# Varying a minibinder against a DUF2767 family protein

The target is a DUF2767 family protein: MTIHNIRNNRTEISLALGEAVLDIVQKGHELSRENLAQAMKTKAEKERDDERLLNYWKACNMLV

The starting minibinder is: SEARRRAHRGALRFIRRVKAGRATEEEIRYILSLAEEVMDYLARYGSTERDRRRLIWLREIYAAAKTDPGHLSMGLLFLAKLLLNALA

Predicted complex (target, then binder):
């Protein structure tokens, strides 16, 4: 059954969001939807792995 | 190849133009046309699992980018980035 696959997809998106939150906190910036989306876009610009890039895309869609 | 390198530079320039809020309708048509060419190439000649996955992802983001026509749209930025990765 696909329960594991469903959780893995949500888990991957959650990890991408968590990375962005940590980046914002480490830089001392305000945690907001706007800053989170911008952090995701910035991480995506440097990302060479297509799967991680897709996860950033999905995460950004949830923020808009 | 030289054509591949030119396309790679084109995608990189497009990302900068979108970020600056200066991407024109002509530049948007260019990146969409480039995406169509890469997808067609992968569909005809792609042989690896990476090629197959990349085609699926390009099609998904391409469809999203076409439904969000703004030059600052998130779909266009991600489409261009995926193209840049594919052309590297």
């Amino acid at each position: 059954m696909t329960i594991h696959n469903i959780r893995n997809n949500r888990t991957e998106i959650s990890l991408a969001l968590g990375e962005a939150v940590l980046d914002i906190v480490q830089k001392g910036h305000e945690l907001s939807r706007e800053n989170l989306a911008q952090a995701m876009k910035t991480k995506a610009e440097k990302e060479r792995d297509d799967e991680r890039l897709l996860n950033y895309w999905k995460a950004c869609n949830m923020l808009v | 190849s030289e054509a591949r390198r030119r396309a790679h530079r084109g995608a990189l320039r497009f990302i900068r133009r979108v970020k600056a809020g200066r991407a024109t309708e002509e530049e948007i048509r260019y990146i969409l046309s480039l995406a169509e060419e890469v997808m067609d190439y992968l569909a005809r000649y792609g042989s690896t699992e990476r090629d197959r996955r990349r085609l699926i992802w390009l099609r998904e983001i391409y469809a999203a980018a076409k439904t969000d026509p703004g030059h600052l749209s998130m779909g266009l930025l991600f489409l261009a980035k995926l193209l840049l990765n594919a052309l590297a």

Nothing here has been tested at the bench; every structure and every effect on binding is a model's prediction.

## K19->S

Binder K19, in helix 1, lies against target E45 and forms a salt bridge with it. What happens when it shrinks to serine?

Predicted binding is stronger, and this mutant becomes the parent sequence, the one that further changes build on. S19 hydrogen-bonds to E45. A short side chain may fit here more easily than a long, flexible lysine.

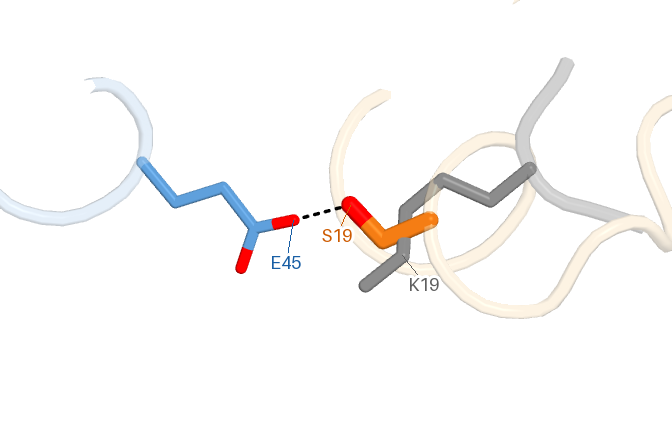
K19->S beside target E45, with the old side chain in gray, the new one in orange and the target in blue. Here and below, any dashes link polar atoms that lie close in one sampled model; only those that persist from model to model count as bonds in the text.

## F78->Y

Binder F78, in helix 4, nestles among target A44, L53, Y56, W57 and C60. How does tyrosine's added hydroxyl fare there?

The change is predicted to weaken binding, so F78 stays. The mutant cannot be placed reliably on the target. One likely reason is the cost of burying a polar group in a largely nonpolar pocket.

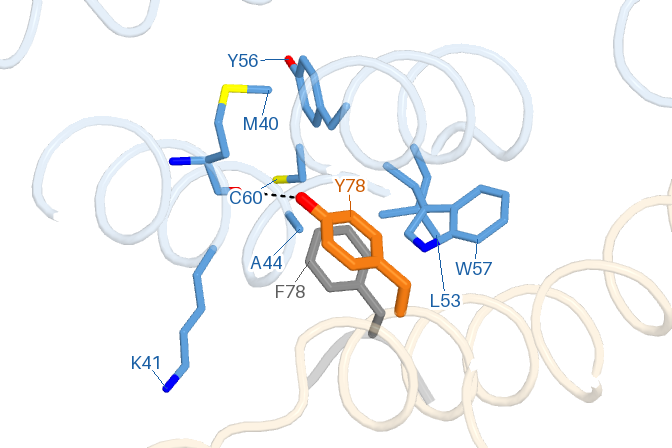
F78->Y among target residues including A44, L53, Y56, W57 and C60.

## L77->S

Next door, binder L77 rests against target K41 and E45. Does a small, polar serine suit these charged neighbors?

Predicted binding is weaker, and leucine is kept. No dependable bound structure emerges. Lysine and glutamate have nonpolar stems below their charged tips, which leucine probably covers better than serine can.

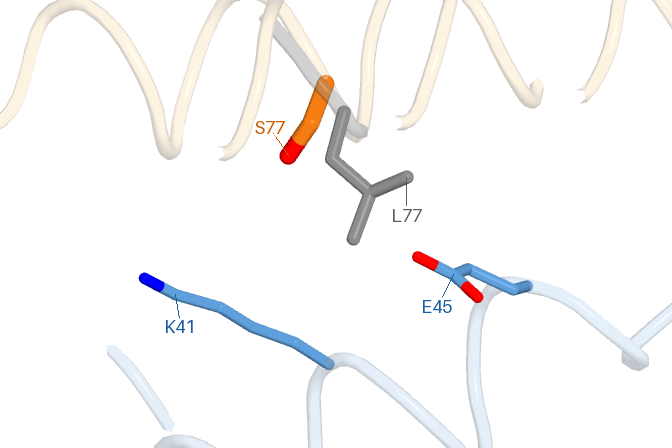
L77->S with target K41 and E45.

## E60->G

Binder E60, in helix 3, only grazes target W57. What does replacing it with glycine do?

It weakens predicted binding and is not carried forward. G60 makes no lasting contact with the target. So small a loss hardly explains the result, but glycine's flexibility may destabilize the helix.

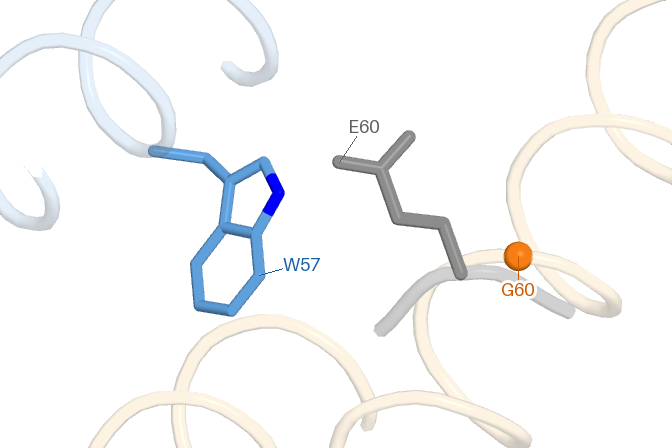
E60->G near target W57.

## L82->F

In helix 4, binder L82 sits against target D50 and L53. How does a larger phenylalanine compare?

This mutant is predicted to bind more weakly, so L82 remains. The ring reaches target L54 as well as D50 and L53, and binder H71 picks up target V64. These added contacts do not explain the decline, though the ring's bulk may strain the fit.

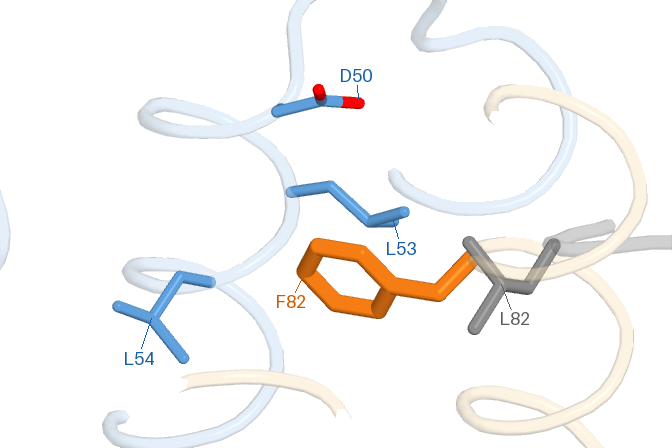
L82->F with target D50, L53 and L54.

## K81->R

Binder K81, also in helix 4, touches target E45, E47 and L53 and hydrogen-bonds to the E47 backbone. Does it matter if arginine supplies the positive charge instead?

Predicted binding is stronger, and R81 joins the parent sequence. It lies against target A44, E45, K46 and L53 and bonds to the backbones of both E45 and E47. Its broad head, rich in hydrogen-bond donors, seems to outweigh the like charge of nearby target R48 and a lost contact between binder M74 and target V64.

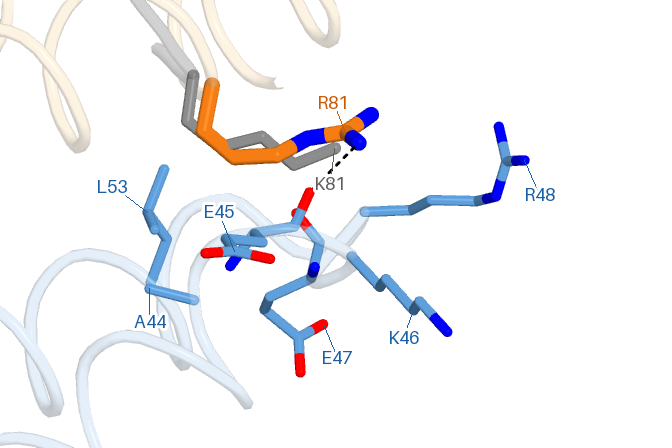
K81->R with target A44 through R48 and L53.

## L82->N

In the current parent sequence, binder L82 leans on target L53. What follows from asparagine, similar in size but polar?

Predicted binding is far weaker, and the change is dropped. The bound arrangement is uncertain, but a short amide probably makes a poor partner for the nonpolar L53.

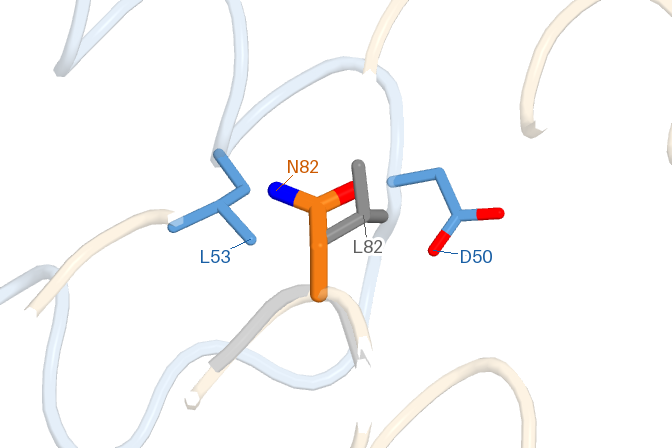
L82->N beside target D50 and L53.

## R81->A

Binder R81 spans target A44, E45, K46 and L53, with hydrogen bonds to the E45 and E47 backbones. What if it is trimmed to alanine?

Trimming is predicted to weaken binding, so arginine stays. A81 touches only L53, while binder R54 loses its packing against target D50, and binder L77 against target E45. Reaching the target backbone appears to take a long side chain with hydrogen-bond donors.

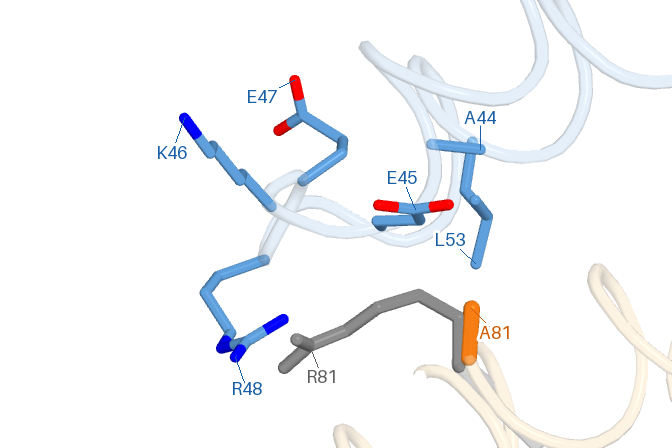
R81->A with target A44 through R48 and L53.

## R54->F

Binder R54, in helix 3, presses against target D50 and forms a salt bridge with it. How does an aromatic ring do in its place?

The mutant has much weaker predicted binding and is set aside. Its position on the target is unresolved. Phenylalanine cannot form the salt bridge, which likely leaves D50 short of a partner for its charge.

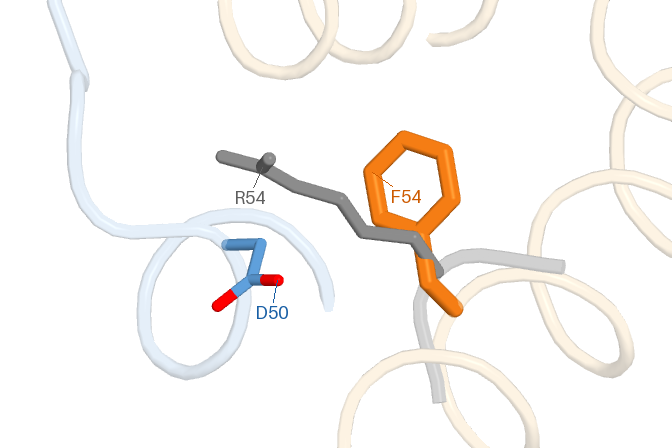
R54->F facing target D50.

## N85->Q

Near the end of helix 4, binder N85 touches target R48 and hydrogen-bonds to target D50 and the E47 backbone. What does glutamine, the same amide one carbon farther out, do?

It greatly weakens predicted binding, so N85 is retained. No trustworthy complex is obtained. The hydrogen bonds plausibly depend on the amide sitting at just asparagine's reach.

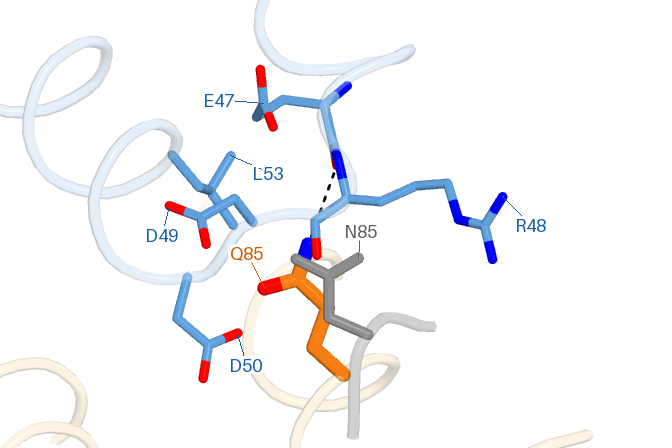
N85->Q with target E47, R48, D49, D50 and L53.

## L77->A

Binder L77 still covers target K41 and E45. Can alanine, nonpolar but small, take its place?

Predicted binding is much weaker, and leucine again stays. A77 only brushes K41. Although binder H71 gains target V64, binder M74 loses target N61, and binder R81 no longer packs against target A44 and E45. Together with the serine mutant, this suggests that leucine's bulk helps seat its neighbors.

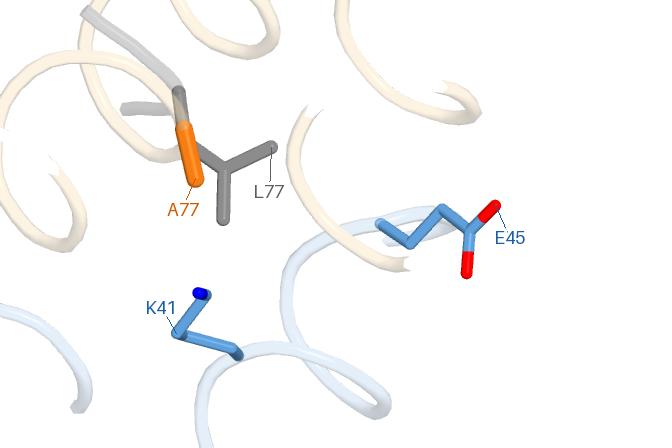
L77->A beside target K41 and E45.

## G75->H

Binder G75, in helix 4, scarcely meets target W57. What happens when a histidine ring occupies that space?

Predicted binding is far stronger, and H75 enters the parent sequence. It both rests against W57 and hydrogen-bonds to it. Binder E60 now packs against W57 too, binder M74 shifts from W57 to target V64, and binder H71 also reaches V64. Histidine probably fills a gap beside the tryptophan, and replacing glycine may also steady the helix.

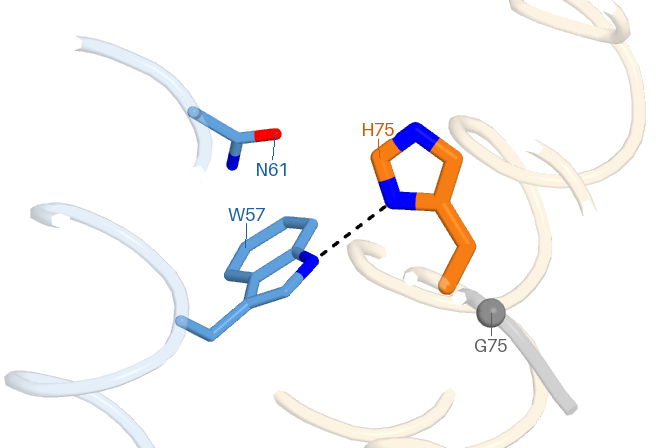
G75->H with target W57 and N61.

## R50->K

Binder R50, in helix 3, makes only glancing contact with target D50. Does lysine behave differently?

Predicted binding is essentially unchanged, and the parent sequence keeps R50. K50 is just as marginal a contact. Binder R53 loses its salt bridge to target E51 and binder R54 its packing against D50, apparently at little cost.

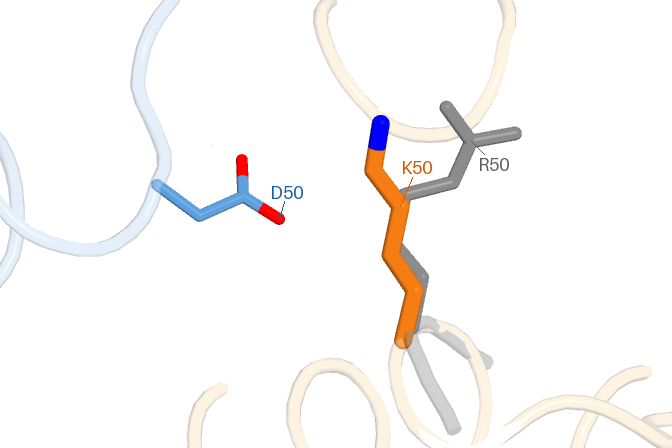
R50->K near target D50.

## S19->A

Binder S19 hydrogen-bonds to target E45. What is the effect of alanine, which lacks the hydroxyl?

The mutant is predicted to bind about as well, and S19 stays. A19 hardly reaches E45. The earlier gain therefore probably owes more to removing lysine than to serine's hydrogen bond.

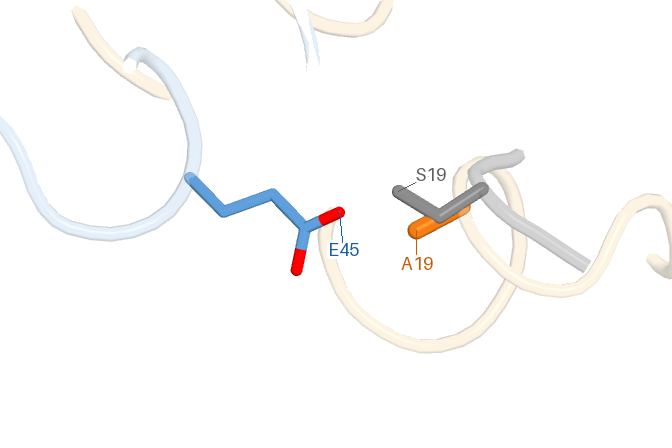
S19->A beside target E45.

## M74->I

Binder M74, in helix 4, contacts target K41, C60, N61 and V64. How does a shorter, branched isoleucine fare?

Predicted binding holds roughly steady, so M74 remains. I74 keeps only the V64 contact, suggesting that methionine's other contacts add little in this parent sequence.

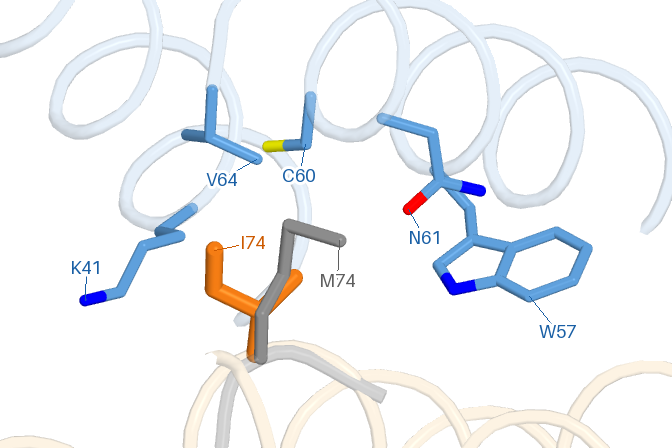
M74->I with target K41, W57, C60, N61 and V64.

## I61->F

In helix 3, binder I61 lies against target W57. What does phenylalanine bring to this spot?

It makes little difference to predicted binding and is not adopted. F61 touches target L54 and W57, and binder R81 gains packing against target E47, but binder E60 and A64 lose W57. The gains and losses may cancel.

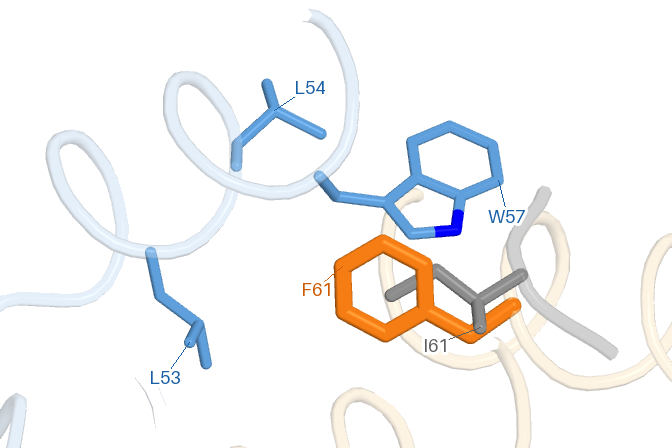
I61->F with target L53, L54 and W57.

## L82->H

Binder L82 now touches target D50 and L53. How does histidine, a compact polar ring, compare?

Predicted binding is about the same, and leucine is kept. H82 contacts target D50, L53 and L54, as phenylalanine does, so contacts alone do not separate them. Histidine may cover L53 better than asparagine while crowding less than phenylalanine, though each is compared with a different parent sequence.

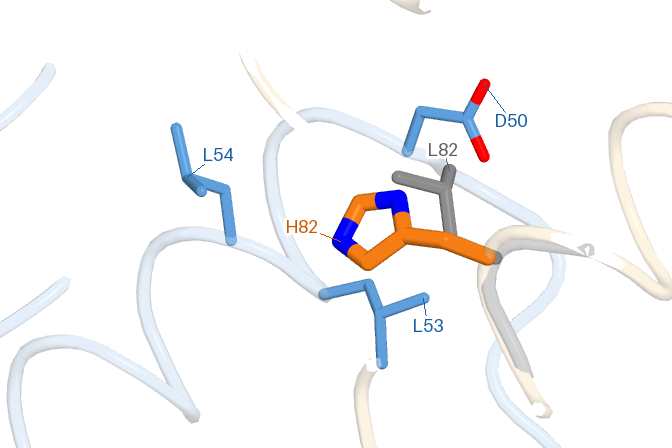
L82->H beside target D50, L53 and L54.

## What the predictions favor

The best design combines K19->S, K81->R and G75->H, and has a confidently modelled interface and far stronger predicted binding than the start: SEARRRAHRGALRFIRRVSAGRATEEEIRYILSLAEEVMDYLARYGSTERDRRRLIWLREIYAAAKTDPGHLSMHLLFLARLLLNALA

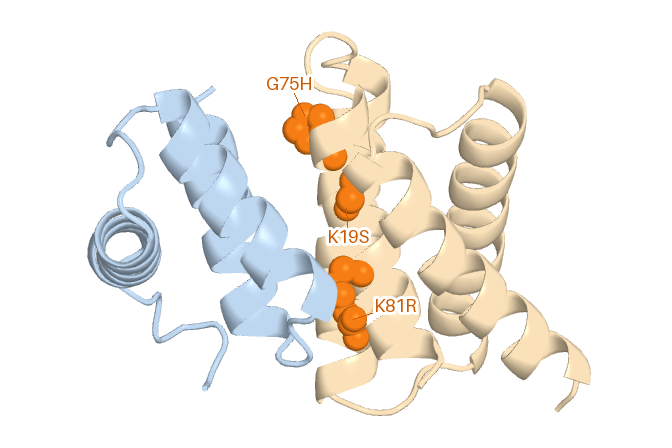
The whole final complex, with the target in pale blue, the binder in pale orange and the changed side chains as orange spheres.

Binder helices 3 and 4 carry most of the interface. Against the target's nonpolar surface, the predictions favor phenylalanine at binder position 78 and histidine at 75, both meeting target W57. They favor leucine's bulk at 77, over target K41 and E45, and leucine or histidine at 82, beside target L53.

Around the target's E45 to D50 stretch, they favor precisely placed polar groups on the binder: arginine at 81 for the backbone, asparagine at 85 for the loop and D50, and arginine at 54 for the D50 salt bridge. A small residue suits binder position 19, while 50, 61 and 74 tolerate the similar residues tried.

The predictions argue against adding a hydroxyl at binder position 78, shrinking 77 or 81, lengthening 85, putting phenylalanine at 54 or glycine at 60, and using phenylalanine or asparagine at 82.